User: The target is a SnoaL-like domain-containing protein from Planobispora.

Target sequence: MQEHPNVAMLRDGFTAFAKGDLDHIRDVLFADGIVWHFPGRNPLSGDYQGKDQVIRLFHRLFEETDGTFSAEPYEIMASDDYATALVRLRGERNGRSLDATGVNVFRQVGGKTVEVWVYSGDQYTVDEFWA

Starting nanobody: QVQLQESGGGLVQAGGSLRLSCAASGQTSSNAWTGWFRQAPGKEREFVALISSSGGTTYYADSVQGRFTISRDNAETTVYLQMNSLKPEDTAVYYCAASTVSTTGSSEFYRYWGQGTQVTVSS

Modelled complex:
């Protein structure tokens, strides 16, 4: 059975992220008015409005971990309006290691991502990693 | 730290070609990206071309698409910008820049910069 277009789109985005190819994500996948909700109580927590702010966040994820941060989807599901990825997060930072899971929910309009909610399976561990 | 040194600039007639080189020293991560930017007198620095560490992904500014080619040698320590069909509008100081993780055509994401090499295209 052929996969839903939004599954293919998320797969494309996670592949680009793994390569650090932020131009592809910004220019092909994101809507101009995208909002990214990063949860928790750590220095990265908050709402990021617009392509530039979200791409700056992604750059910071890589920079703060010296390029070791990864977000690998192990399951992607979609409807016409929403797509969801179950994600394994890994990274090294300041002598700390991250190996955690979470869920990213993507709202999709017209072949573009317009809003993303990040949910962590263990927000305490994630908050400590980014502190 | 990464240190970058550009070379290959000079004076050339319109329609001619030049090849710029960017030699990197100091080590970056395996995901390092290298870009070329240029700045003409009185103008803002602008993106020219970008290549991934593997050499498999490249991006070009619209103004140079089809005329310039960015490439990387097998040792991955030198990045080249082949500039063909040069126009007077290409006259600028060309800067090599590097990001250790990823980047876009926006200069704010580049942490390391070379000193620049002058390219002058006469009519």
């Amino acid at each position: 059975m052929q996969e839903h277009p939004n599954v293919a789109m998320l797969r494309d985005g996670f592949t680009a992220f793994a390569k650090g190819d932020l131009d592809h994500i910004r220019d092909v996948l994101f809507a101009d008015g995208i909002v990214w909700h990063f949860p928790g109580r750590n220095p990265l927590s908050g709402d990021y409005q617009g392509k530039d702010q979200v791409i700056r966040l992604f750059h910071r994820l890589f920079e703060e971990t010296d390029g070791t941060f990864s977000a690998e989807p192990y399951e992607i599901m979609a409807s016409d309006d929403y797509a969801t990825a179950l994600v394994r997060l890994r990274g090294e930072r300041n002598g700390r290691s991250l190996d955690a899971t979470g869920v990213n929910v993507f709202r999709q309009v017209g072949g573009k991502t317009v809003e993303v909610w990040v949910y962590s399976g263990d927000q305490y561990t994630v908050d400590e990693f980014w502190a | 730290q990464v240190q970058l040194q550009e070379s290959g600039g000079g004076l050339v007639q319109a329609g001619g070609s030049l090849r710029l080189s960017c030699a990197a020293s100091g080590q970056t991560s395996s995901n390092a990206w290298t870009g070329w930017f240029r700045q003409a007198p009185g103008k803002e620095r602008e993106f020219v071309a970008l290549i991934s560490s593997s050499g498999g992904t490249t991006y070009y500014a619209d103004s140079v698409q089809g005329r310039f080619t960015i490439s990387r040698d097998n040792a991955e320590t030198t990045v080249y910008l082949q500039m063909n069909s040069l126009k007077p509008e290409d006259t600028a100081v060309y800067y090599c820049a590097a990001s250790t993780v990823s980047t876009t055509g926006s200069s704010e994401f580049y942490r390391y910069w070379g000193q620049g090499t002058q390219v002058t295209v006469s009519s």

Expert: All structures and binding effects here are computed rather than measured, reflecting how a structure prediction model judges the interface.

User: What does V101→N in the nanobody's CDR3 do?

Expert: This variant is predicted to bind far more weakly than the starting design, which stays as the baseline. V101 rests against the target's F62, whereas with asparagine the model finds no reliable binding position. A polar amide probably makes a poor substitute for a hydrophobic side chain beside that aromatic ring.

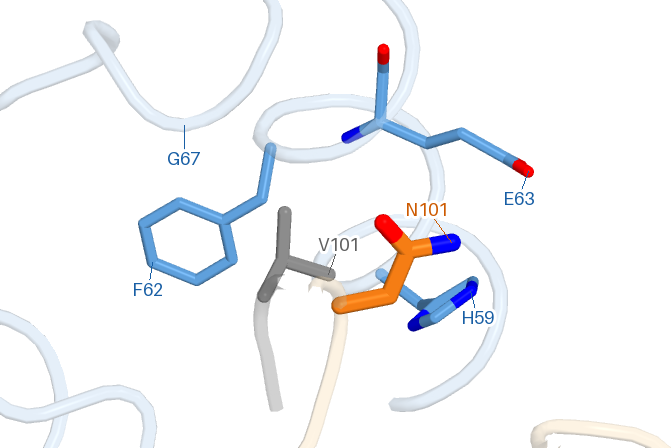
V101→N is overlaid on the baseline pose, with the old side chain gray, the new one orange and target residues H59, F62, E63 and G67 blue. The close-ups each come from a single predicted structure, whose polar contacts are dashed; the text counts only contacts that most of the models share.

User: What about R111→A, further along CDR3?

Expert: By the model, it is much less likely to bind, so R111 stays. The arginine forms a salt bridge with the target's E63, and the alanine variant cannot be placed with confidence. Alanine removes both positive charge and reach, and either loss could be responsible.

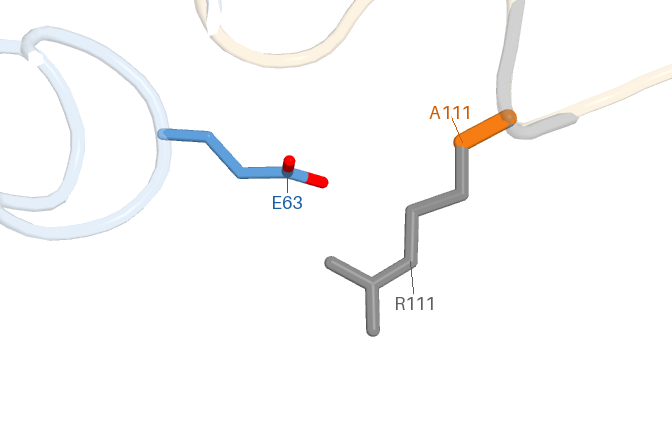
R111→A is laid onto the baseline pose beside target E63.

User: How does S102→L in CDR3 fare?

Expert: Predicted binding is far weaker, and the baseline is unchanged. S102 sits against the target's G20 and L22, where a loop meets a helix. With leucine, the arrangement of the complex becomes uncertain, which suggests that this spot has little room for a bulky side chain.

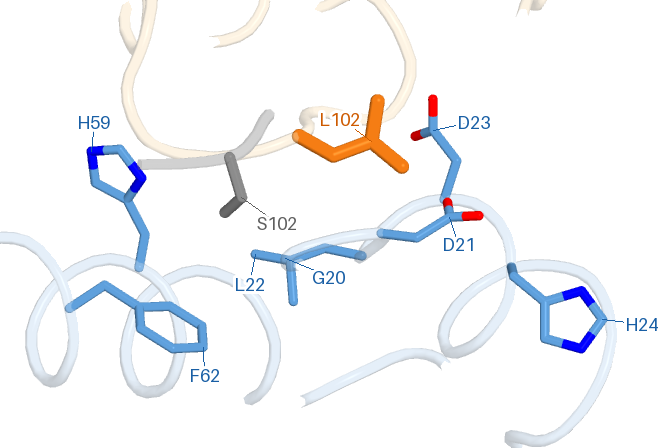
S102→L is superimposed on the baseline pose among target residues G20 to H24, H59 and F62.

User: And W33→H, in CDR1?

Expert: The model makes this variant much less likely to bind, so tryptophan is kept. W33 lies against the target's loop residues G20 and D21, while the histidine variant has no dependable pose. Histidine is also aromatic, but its smaller, more polar ring may cover that loop poorly.

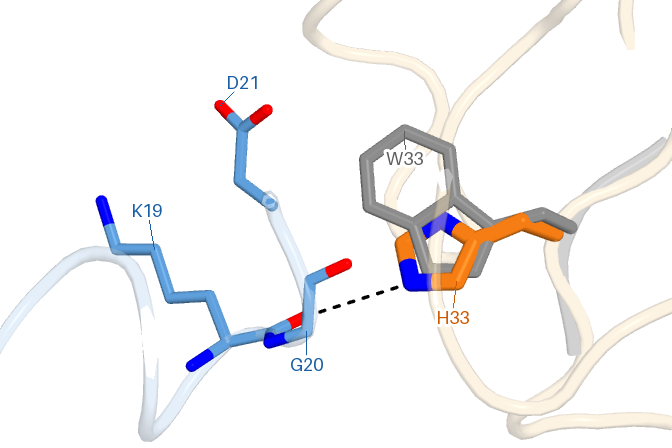
W33→H is shown with target K19, G20 and D21.

User: What happens with T100→L in CDR3?

Expert: The variant is predicted to bind far more tightly and becomes the baseline. T100 has no consistent contact with the target, but leucine reaches its loop residues D66 and G67. The nanobody's S102 also gains contact with target D21. The longer, nonpolar side chain plausibly fills space that threonine leaves open, and glycine's lack of a side chain allows a close approach.

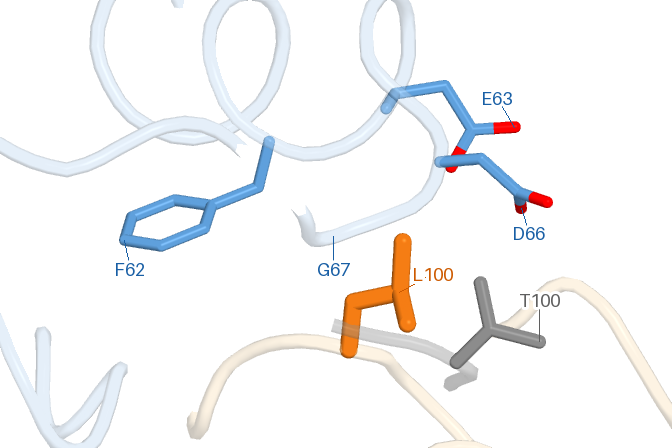
T100→L appears alongside target F62, E63, D66 and G67.

User: With L100 in place, what does T103→S in CDR3 do?

Expert: Much tighter binding is predicted, so the baseline now carries both L100 and S103. Threonine and serine each hydrogen-bond to target D23 through their backbone. Nearby, the nanobody's T104 loses a hydrogen bond to target R26, and S102 loses its packing against target D21, although it hydrogen-bonds to that residue in the new baseline. These contacts do not clearly explain so large a gain. Removing a methyl group might let the loop settle more comfortably.

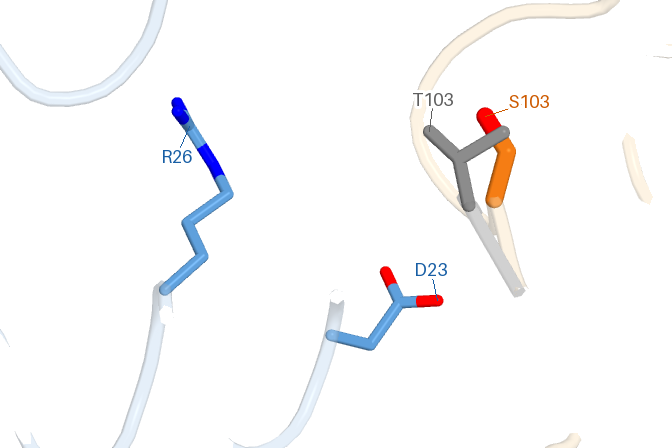
T103→S is drawn with target D23 and R26.

User: How does S102→H compare with that baseline?

Expert: It is far less likely to bind, by the model, and is set aside. In the baseline, S102 makes a backbone-to-backbone hydrogen bond with target G20, along with hydrogen bonds to the target's D21 and D23 and the backbone of its L22 and D23. Histidine leaves the model unsure where the nanobody sits. Its ring can form hydrogen bonds, but probably cannot fit where serine's small hydroxyl does.

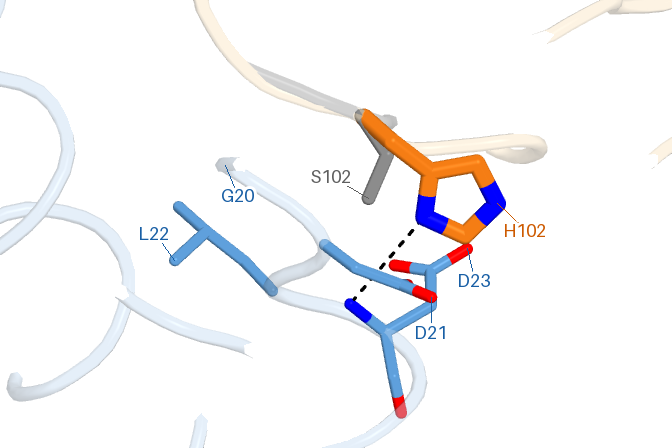
S102→H is shown with target G20, D21, L22 and D23.

User: What about R111→K in the nanobody?

Expert: Predicted binding is about the same, and the baseline keeps arginine. Lysine only grazes target E63, where arginine makes a salt bridge, so that particular bridge appears dispensable. Taken with the alanine variant, this suggests that a long, positively charged side chain near E63 is enough.

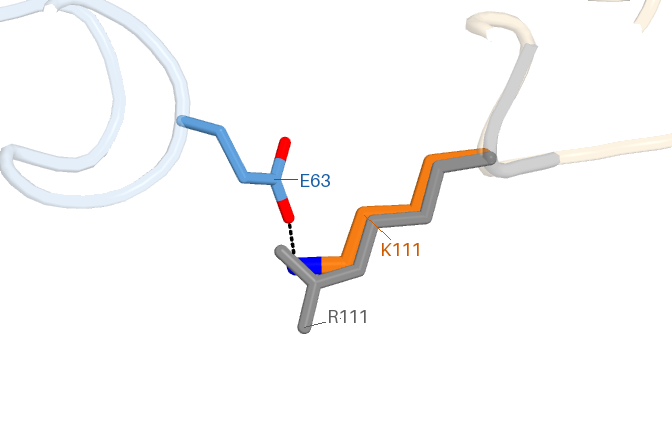
R111→K is pictured beside target E63.

User: And the nanobody mutation S102→R?

Expert: This one is predicted to bind far more weakly, so serine stays. Arginine keeps the backbone hydrogen bond with target G20 and forms salt bridges with target D21 and D23, but gives up serine's bonds to the backbone of L22 and D23. The nanobody's W33 also loses its packing against target G20 and D21, and its Y59 loses a hydrogen bond to D21. As with leucine and histidine, size is the likely problem, and matching charges do not seem to offset the disruption.

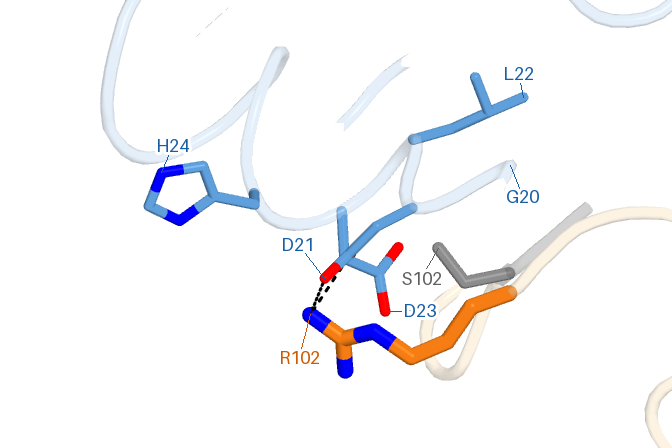
S102→R is displayed with target residues G20 to H24.

User: What does W33→Q in CDR1 do?

Expert: Binding becomes much less likely in the model, and the baseline holds. There, W33 hydrogen-bonds to the backbone of target K19 as well as covering G20 and D21. The glutamine variant yields no trustworthy pose. Glutamine can donate a hydrogen bond too, so the missing piece may be tryptophan's broad, rigid surface.

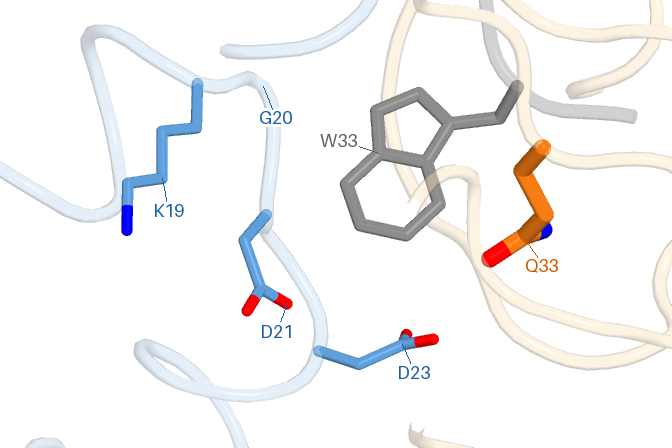
W33→Q appears with target K19, G20, D21 and D23.

User: How about L100→V in CDR3?

Expert: The variant is predicted to bind more weakly, so leucine is retained. In the current baseline, L100 touches the target's F62, D66 and G67, while valine reaches only F62. Valine is hydrophobic but shaped much like the original threonine, which suggests that reaching the target loop takes leucine's extra length.

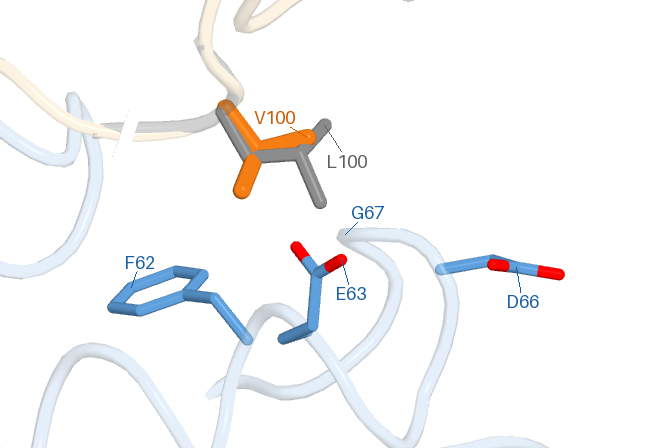
L100→V is shown with target F62, E63, D66 and G67.

User: What happens with Y59→N, in CDR2?

Expert: Far weaker binding is predicted, and tyrosine stays. The nanobody's Y59 lies against target D21 and D23, and hydrogen-bonds to D21 and the backbone of target H24. Asparagine makes only marginal contact with D23, and the nanobody's S102 loses a hydrogen bond to that same aspartate. The amide is probably too short to span this patch as tyrosine does.

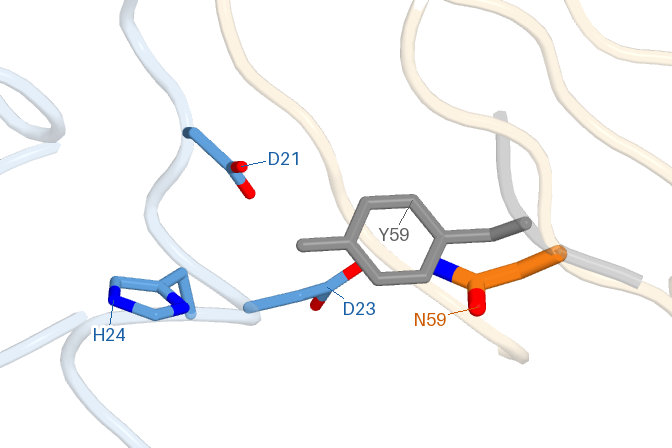
Y59→N is drawn with target D21, D23 and H24.

User: And Y59→Q at the same position?

Expert: It too is predicted to bind far more weakly, leaving the baseline as it is. Glutamine keeps no stable contact with the target, and the nanobody shifts position. Its S103 loses the backbone hydrogen bond to target D23, and its T104 also loses a hydrogen bond there. Since neither amide replaces tyrosine, the combination of ring and hydroxyl seems to matter, perhaps by helping to keep CDR3 aligned.

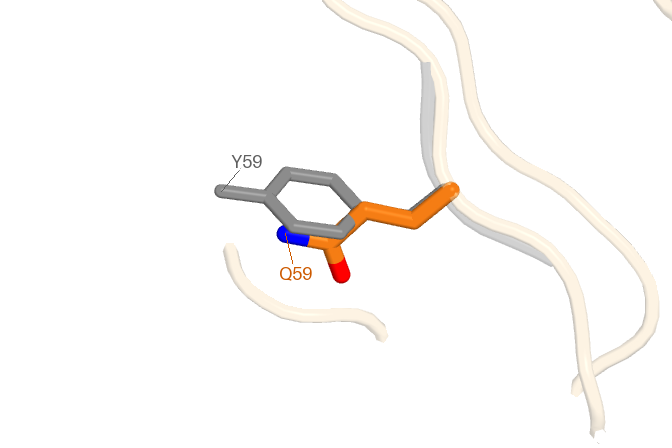
Y59→Q is shown with the baseline nanobody laid onto the variant's pose.

User: What about W33→F in CDR1?

Expert: The model predicts much weaker binding, so W33 remains. Phenylalanine makes no lasting target contact in place of tryptophan's contacts with K19, G20 and D21, and the nanobody's V101 loses contact with target H59. Together with histidine and glutamine, this suggests that neither an aromatic ring nor a hydrogen-bond donor suffices without the size and shape of the indole.

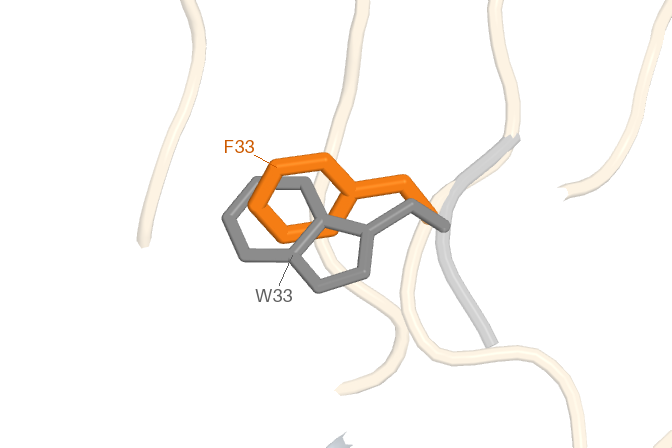
W33→F is viewed with the baseline nanobody superimposed on the variant's pose.

User: How does F109→M in CDR3 fare?

Expert: It is predicted to bind more weakly and is not carried forward. Methionine touches the same helical target residues as phenylalanine: I55, R56 and H59. However, the nanobody's E108 loses its salt bridge with target R56, while its L100 gains contact with target E63. A rigid ring may support this part of the interface better than a flexible chain does.

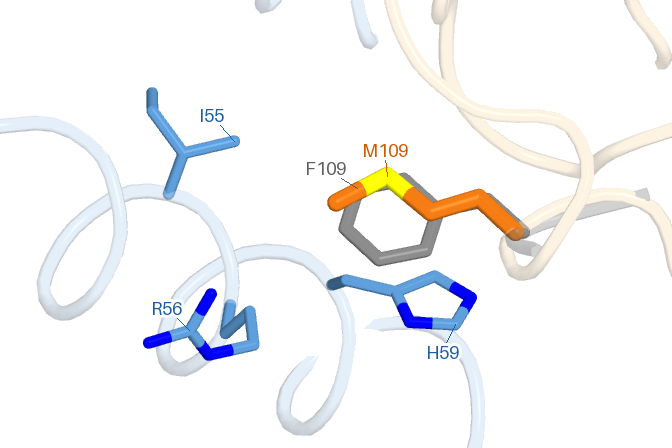
F109→M is pictured with target I55, R56 and H59.

User: Which design comes out best overall, and what does this target want from a binder?

Expert: The best carries T100→L and T103→S, and is predicted to bind far more tightly than the starting nanobody, with a confidently modelled interface.

Final sequence: QVQLQESGGGLVQAGGSLRLSCAASGQTSSNAWTGWFRQAPGKEREFVALISSSGGTTYYADSVQGRFTISRDNAETTVYLQMNSLKPEDTAVYYCAASLVSSTGSSEFYRYWGQGTQVTVSS

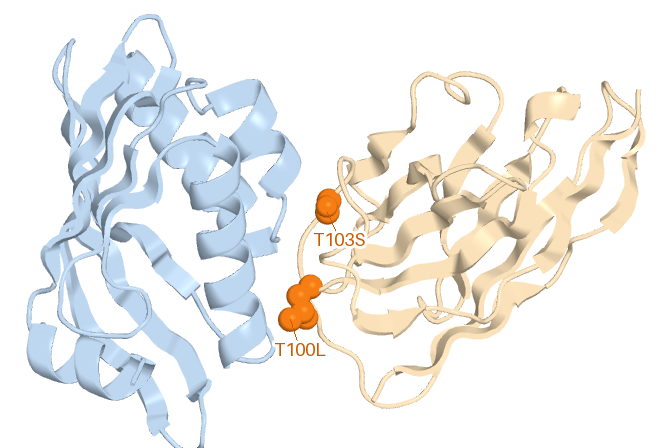
The whole complex shows the target in pale blue and the nanobody in pale orange, with the side chains from T100→L and T103→S as orange spheres.

The predictions favor a close, hydrogen-bonded fit to the target's stretch from K19 to H24. On the nanobody, that means a small serine at 102, with tryptophan at 33 and tyrosine at 59 supplying both packing and hydrogen bonds. Serine is preferred to threonine at 103, for unclear reasons. The nanobody's T57 and T104 add hydrogen bonds to target K19 and D23, respectively, though neither is tested by mutation.

Along the target's helical face from I55 to E63 and the loop beyond, they favor hydrophobic nanobody side chains: valine at 101, phenylalanine at 109 and a leucine at 100 long enough to reach target D66 and G67. Complementary charges accompany these, with nanobody E108 facing target R56 and either arginine or lysine at 111 near target E63.

The predictions argue against bulk at 102, even with a matching charge, and against smaller replacements at 33 or 59. They also disfavor a polar amide at 101, short side chains at 100 or 111, and flexible methionine at 109.